Biochemist: The site has a striking arginine near the target's C terminus, which meets both the binder's opening loop and its second helix. The target is an 8-oxo-dGTP diphosphatase from Roseobacteraceae, and the design is a 67-residue minibinder.

Target: MRDFSDFDGAKVAILKGARLVTILRDDTPDIPFPNMWDLPGGGRESGESAELCVLRELREELALRLEPDQLTWKKRYAEGRQGEHVTWFFVAEMPDLDEGGLRLGSEGQAWRMIDTERFLRMENAVPHLKARLAEYLGSRARGG

Starting binder: QSSSNLSEELKKYFANILIGILKDGKKFLSEEEFNKFAAEYIESFKEAVGFTDEEVQEIIKEFEKSQ

The predicted pose of the binder on its target:
């Protein structure tokens, strides 16, 4: 019997007003979407919850500490040919984010605040992340 | 109350965003991966933005025309 684990990884869109925290993926053929703009996040470790996973990744990738209650929207996505890759997508609206405190970790080429609308239109941003962010923005625009 | 309807202008904005994302997906994903990606995100966009079935068909037609 196959164990259908609850998730493999988590990503977060951190919005400072109309701008988005992004990370440029390494330019190597050994990874998917090389040299493309990505959002913070990564793979699950040690049985952690999705919230703890993405908070850990923020500390590792950007030296950024958030509290779980700052993750104000989340959605689960099943990917892969058989839905075998499960990823959580979080959003944190942070109008007071201290950009000067961010430090790129050991992976990725760079980090950048990119205009959110520009990110959605960029050819070199990870397509799944653009779709998920745009879904959130549409839902937010419709919300009561 | 449930979600409110978006203006025609905002719906057009999100429709154009979806079309661009589909073009990028087509470019970077295998055919099998793209088909799954498109089916899932067209449906999720319809729900999130509040597109009618007719608006979804127009989006798909516009995407296909651009290929």
């Amino acid at each position: 019997m196959r164990d259908f684990s609850d998730f493999d990884g988590a990503k977060v869109a951190i919005l400072k007003g109309a701008r988005l925290v992004t990370i440029l993926r390494d330019d190597t053929p050994d990874i998917p979407f090389p040299n493309m703009w990505d959002l913070p996040g990564g793979g699950r470790e040690s049985g952690e919850s999705a919230e703890l996973c993405v908070l850990r990744e923020l500390r590792e990738e950007l030296a950024l500490r958030l509290e779980p209650d700052q993750l104000t929207w989340k959605k689960r996505y099943a990917e892969g040919r058989q839905g075998e890759h499960v990823t959580w997508f979080f959003v944190a609206e942070m109008p007071d984010l201290d950009e000067g405190g961010l430090r790129l970790g050991s992976e990725g080429q760079a980090w950048r605040m990119i205009d959110t609308e520009r990110f959605l239109r960029m050819e070199n941003a990870v397509p799944h992340l653009k779709a998920r962010l745009a879904e959130y923005l549409g839902s937010r625009a419709r919300g009561g | 109350q449930s979600s409110s309807n978006l203006s025609e202008e905002l719906k057009k904005y999100f429709a154009n965003i979806l079309i661009g994302i589909l073009k990028d997906g087509k470019k970077f994903l295998s055919e099998e991966e793209f088909n799954k990606f498109a089916a899932e995100y067209i449906e999720s966009f319809k729900e999130a933005v509040g597109f009618t079935d007719e608006e979804v068909q127009e989006i798909i037609k516009e995407f296909e025309k651009s290929q």

Structural biologist: Every structure and binding outcome here comes from computation, not experiment.

Biochemist: The first trial is S3L, in the binder's opening loop, where the serine grazes that arginine, the target's R142. Is the binder predicted to be weaker?

Structural biologist: No, predicted binding is about unchanged. The leucine rests against R142, and the binder's S4 gains a hydrogen bond to that residue's backbone. Contacts from a loose chain end may count for little. The starting design remains the running best.

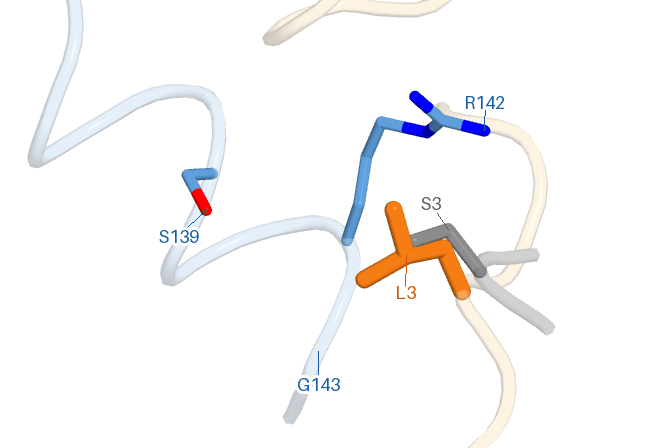
S3L beside the target's S139, R142 and G143, with the old side chain gray, the new one orange and target residues blue. Only one of the repeated predictions is pictured each time, with dashes for its possible hydrogen bonds; the text counts only contacts that most of the models share.

Biochemist: E32, in the binder's second helix, lies against the target's R81 and forms a salt bridge with it. Does E32R improve or worsen predicted binding?

Structural biologist: It worsens it. The arginine still touches R81, but the bridge is gone, as are the binder's S4 hydrogen bonds to R142 and its L29 contact with H128. Facing one positive charge with another probably costs something. E32 stays.

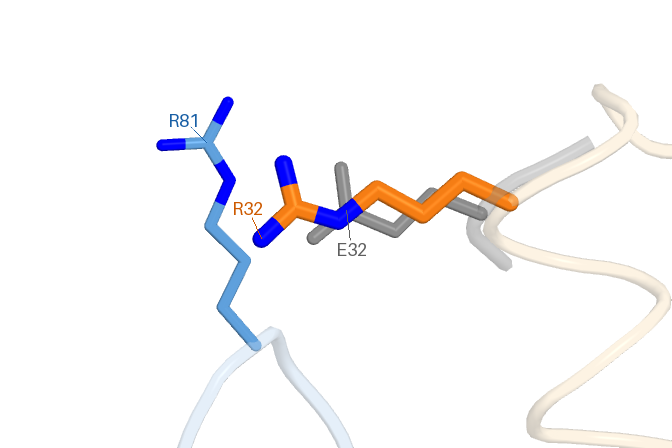
E32R with the target's R81.

Biochemist: G25, in the binder's first helix, only brushes the target's P127. How would binding shift with G25A?

Structural biologist: It is predicted to strengthen greatly. The new methyl sits against P127, and the binder's D24, K27 and F28 all settle onto the target's E123, although S4 loses its hydrogen bonds to R142. Alanine likely fills a small gap by the proline ring while steadying the helix better than glycine. This becomes the running best.

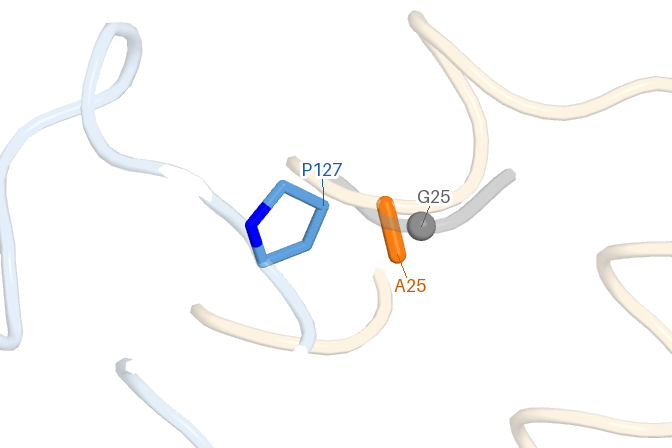
G25A with the target's P127.

Biochemist: Next come S4G and S44A together. The binder's S4 now hardly reaches R142, and S44, in the second helix, skims the target's K75 and E135. Does the pair sacrifice binding strength?

Structural biologist: No, predicted strength improves. The backbone of G4 hydrogen-bonds to R142, and A44 nestles against E135. Glycine may let the loop turn more freely, and alanine suits a close-packed helix, but neither can be credited alone. Both join the running best.

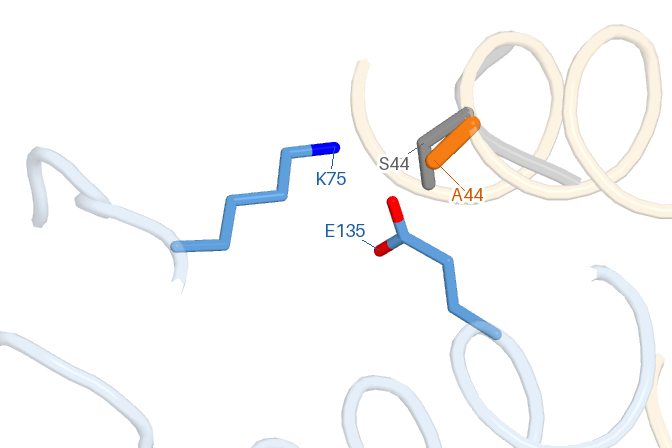
S44A with the target's K75 and E135.

Biochemist: The binder's A25 sits against the target's P127. Does A25I make it a weaker binder?

Structural biologist: Yes, far weaker in the prediction. Isoleucine still meets P127, but the surroundings rearrange. The binder's D24 and F28 move onto P127 and Y41 onto H128, while D24 and K27 lose their packing on E123 and L29 leaves H128. I infer that there is room for a methyl but not a branched side chain. We keep A25.

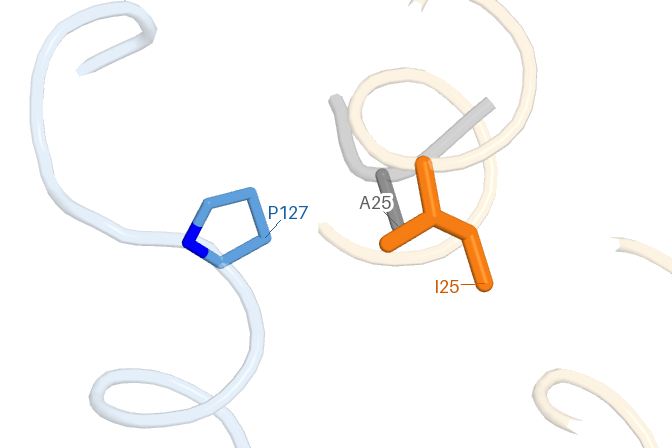
A25I with the target's P127.

Biochemist: E32D shortens the binder's glutamate that pairs with the target's R81. Can you tell me whether that helps or hurts?

Structural biologist: Neither; the prediction looks neutral. Aspartate scarcely reaches R81 and makes no salt bridge. So the bridge seems dispensable, and the trouble with arginine here was more likely its charge or bulk. The running best keeps E32.

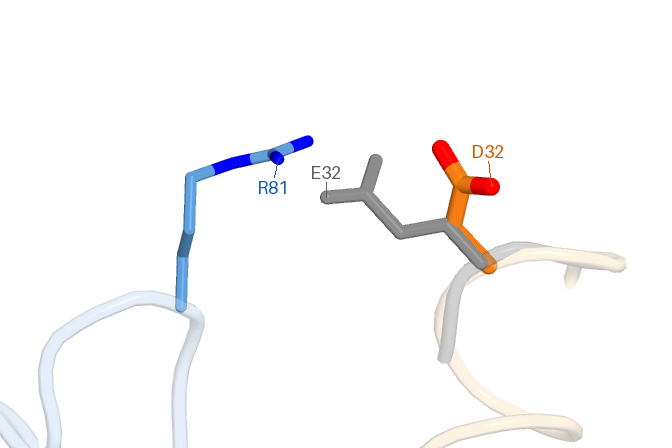
E32D with the target's R81.

Biochemist: Now S3D with L6V, both in the binder's opening loop. S3 grazes the target's R142, and L6 lies across A141 and R142. How would binding shift?

Structural biologist: It is predicted to stay about level. D3 finds no steady partner, V6 holds R142 but not A141, and the binder's A48 loses its backbone hydrogen bond to R142. This edge of the interface appears forgiving. Neither mutation is kept.

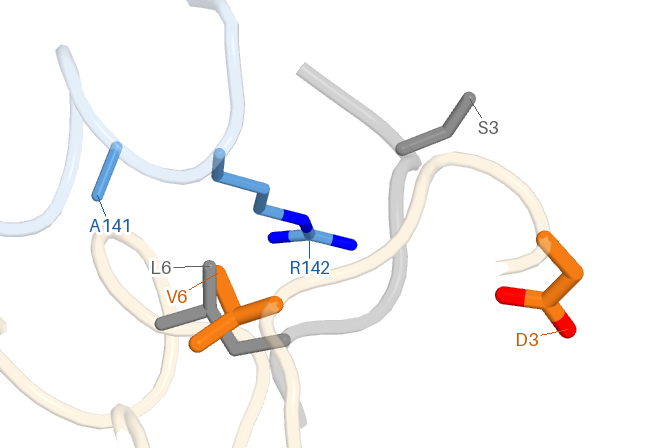
L6V and S3D with the target's A141 and R142.

Biochemist: F37Y and A48T both fall in the binder's second helix. F37 contacts the target's P127, H128 and A131, while A48 touches E135 and S139 and hydrogen-bonds to R142 through its backbone. Is strength sacrificed?

Structural biologist: Yes, a great deal of predicted strength. Y37 gives up those contacts and hydrogen-bonds to the backbone of the target's G80. T48 keeps E135 and R142 but loses S139. The binder's A25 and L29 also come away from P127 and H128, and Y41 trades Y77 for H128. The hydroxyl may draw the ring off its patch, though the branched threonine could share the blame. Both are dropped.

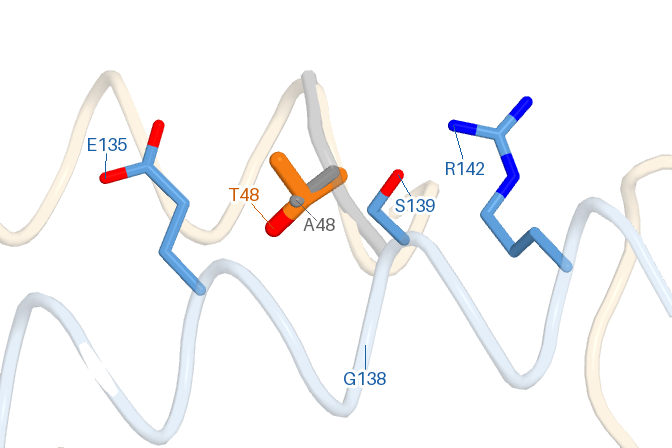
A48T with the target's E135, G138, S139 and R142.

Biochemist: In the binder's first helix, K27 lies against the target's E123 in a salt bridge, and F28 rests on M36. Do K27R and F28Q together weaken binding?

Structural biologist: Yes, the modelled binding is much weaker. R27 keeps the bridge without the packing, and Q28 still touches M36. Elsewhere, the binder's A25 leaves P127 and A48 loses its hydrogen bond to R142. A polar amide is plausibly a poorer partner for methionine than an aromatic ring, but this trial cannot separate the mutations. The running best stands.

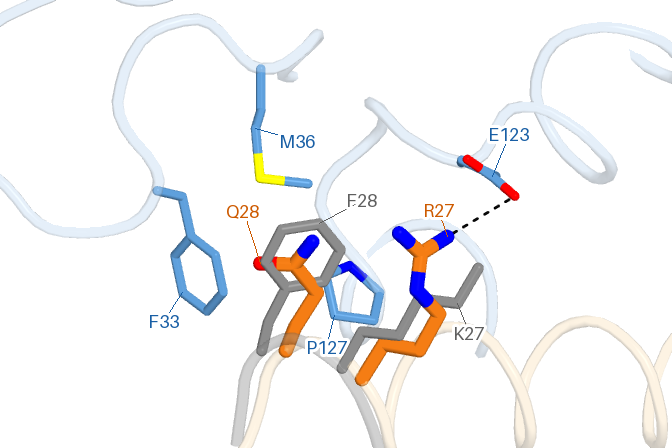
F28Q and K27R with the target's F33, M36, E123 and P127.

Biochemist: The binder's D24, in the same helix, touches the target's E123 and forms a salt bridge with K130. Does D24Y improve or worsen things?

Structural biologist: It worsens predicted binding sharply. Tyrosine reaches the target's M36, E123 and N124, hydrogen-bonding to the backbone of the last two. But the K130 bridge disappears, and the binder's K27 no longer packs against E123. The new contacts apparently cannot replace a small, well-placed negative charge. D24 stays.

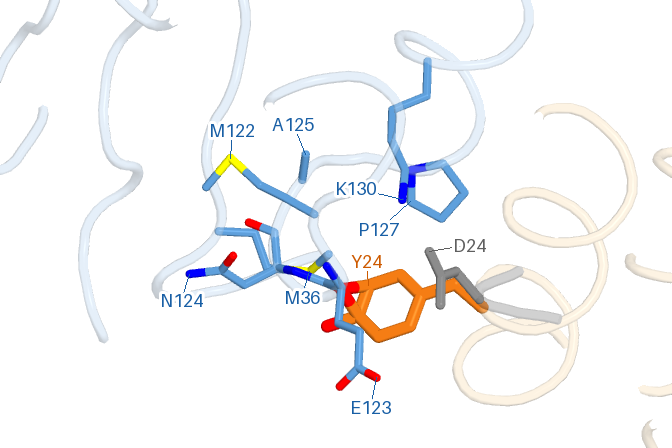
D24Y with the target's M36, M122, E123, N124, A125, P127 and K130.

Biochemist: The binder's I21, in the first helix, sits against the target's K130 and A131. E47, in the second, hydrogen-bonds to R142 through its backbone. How would binding shift with I21E and E47Q?

Structural biologist: It is predicted to weaken greatly. The variant has no reliable placement on the target, so I cannot describe new contacts. I suspect the cost of burying a charge where isoleucine sat, since glutamine has the same backbone to offer as glutamate, but neither mutation is tested alone. Neither is carried forward.

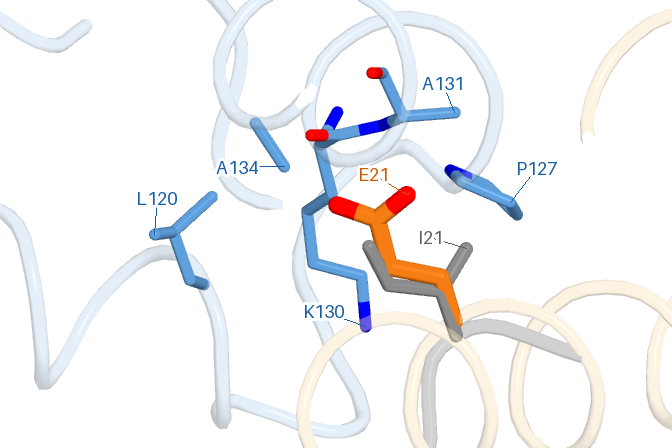
I21E, laid onto the earlier design's pose, with the target's L120, P127, K130, A131 and A134.

Biochemist: The binder's A44 nestles against the target's E135. Does A44L sacrifice strength?

Structural biologist: Yes, predicted strength falls. Leucine touches the same residue and gains no other partner. The contacts show no clear cause, though a larger greasy group may crowd the glutamate or shield it from water. We keep A44.

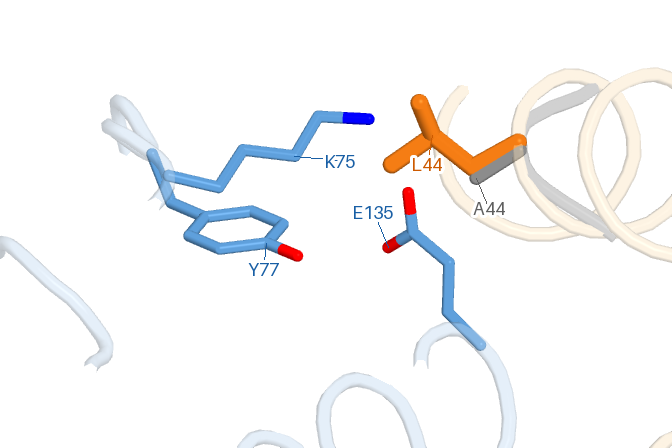
A44L with the target's K75, Y77 and E135.

Biochemist: K36, in the binder's second helix, hydrogen-bonds to the backbone of the target's G80. Does K36R give a weaker binder?

Structural biologist: No, a stronger one is predicted. Arginine loses that hydrogen bond but lies along G80 and R81, despite bringing like charges close. Its flat guanidinium group may cover this loop well enough to offset the repulsion, perhaps helped by the binder's nearby E32. R36 enters the running best.

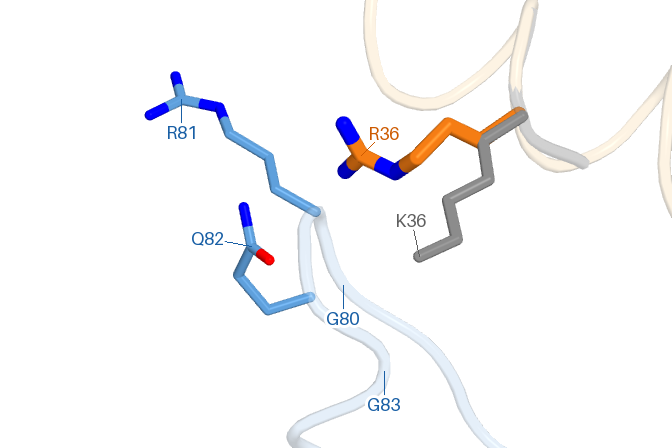
K36R with the target's G80, R81, Q82 and G83.

Biochemist: Y13, in the binder's first helix, leans on the target's E117. Is Y13N better or worse for binding?

Structural biologist: Neither; it looks neutral in the prediction. Asparagine only brushes the target's R121. The binder's I17 loses its contact with R121, while G4 regains a backbone hydrogen bond to R142. The ring seems to contribute little, or its loss is offset. The running best retains Y13.

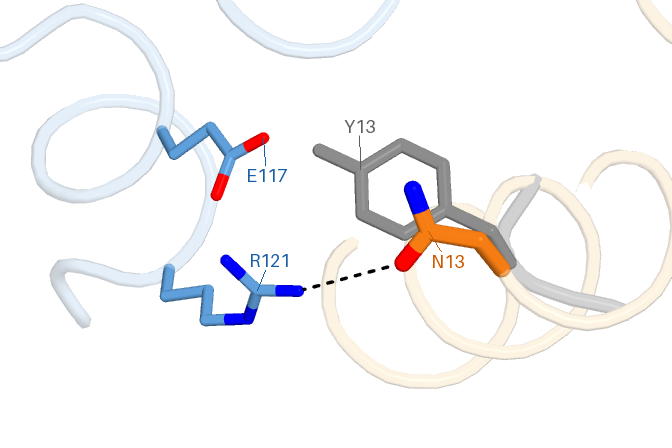
Y13N with the target's E117 and R121.

Biochemist: Now A44V with G50D. The binder's A44 rests on the target's E135, and G50, in the loop after the second helix, just reaches R142. How would binding shift?

Structural biologist: It would likely weaken. V44 still meets E135, D50 lies against R142, and G4 hydrogen-bonds to R142. However, the binder's A48 loses S139, and its E40 comes near the target's similarly charged E79. The result fits a preference for a small residue at 44, as leucine suggested, though D50 may contribute. Both are left out.

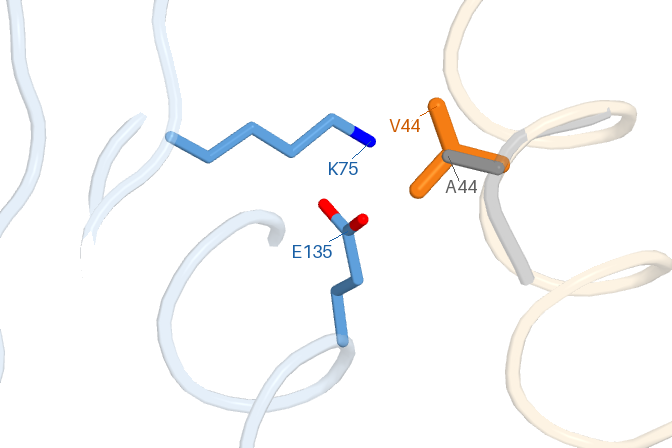
A44V with the target's K75 and E135.

Biochemist: With R36 now in the binder, E32 still forms its salt bridge with the target's R81. Does E32D sacrifice strength in this setting?

Structural biologist: No, predicted strength is about preserved. Aspartate makes no steady contact with the target, which again suggests the bridge is optional. The running best is unchanged.

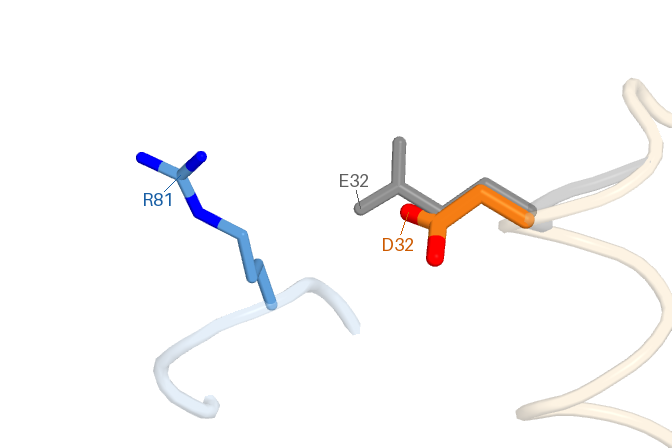
E32D with the target's R81.

Biochemist: Which design comes out best overall?

Structural biologist: The one carrying S4G, G25A, S44A and K36R. It is predicted to bind far better than the start, with a confidently modelled interface.

Final binder: QSSGNLSEELKKYFANILIGILKDAKKFLSEEEFNRFAAEYIEAFKEAVGFTDEEVQEIIKEFEKSQ

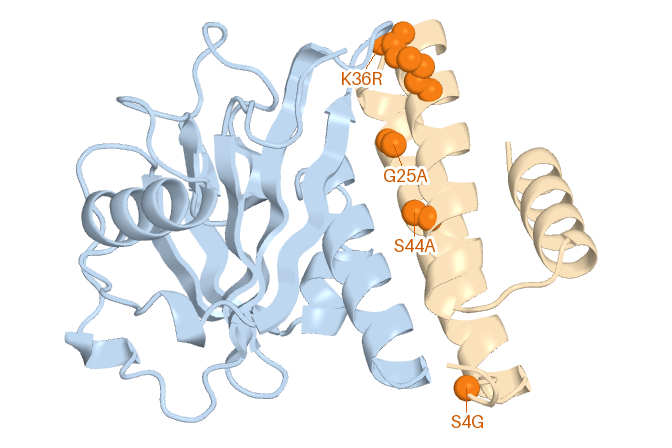
The whole final complex, with the target pale blue, the binder pale orange and the side chains that differ from the start as orange spheres.

Biochemist: So what does this target want from a binder?

Structural biologist: The predictions favor a close, largely nonpolar fit around the target's P127, H128 and A131. At binder position 25, alanine does much better than glycine or isoleucine. They also favor keeping I21 and F37 on that patch and F28 on the target's M36, although those were changed only in pairs. The binder's F14, L29, Y41 and F45 extend the interface but are untested.

Around that core, they favor aspartate at binder position 24 to pair with the target's K130, arginine at 36 along G80 and R81, and, more tentatively, small side chains at 44 and 48 facing E135. The opening loop and position 13 look tolerant, and either acid serves at 32. They disfavor bulk at 24, 25 or 44, arginine at 32, and probably polar replacements for the core's hydrophobic residues.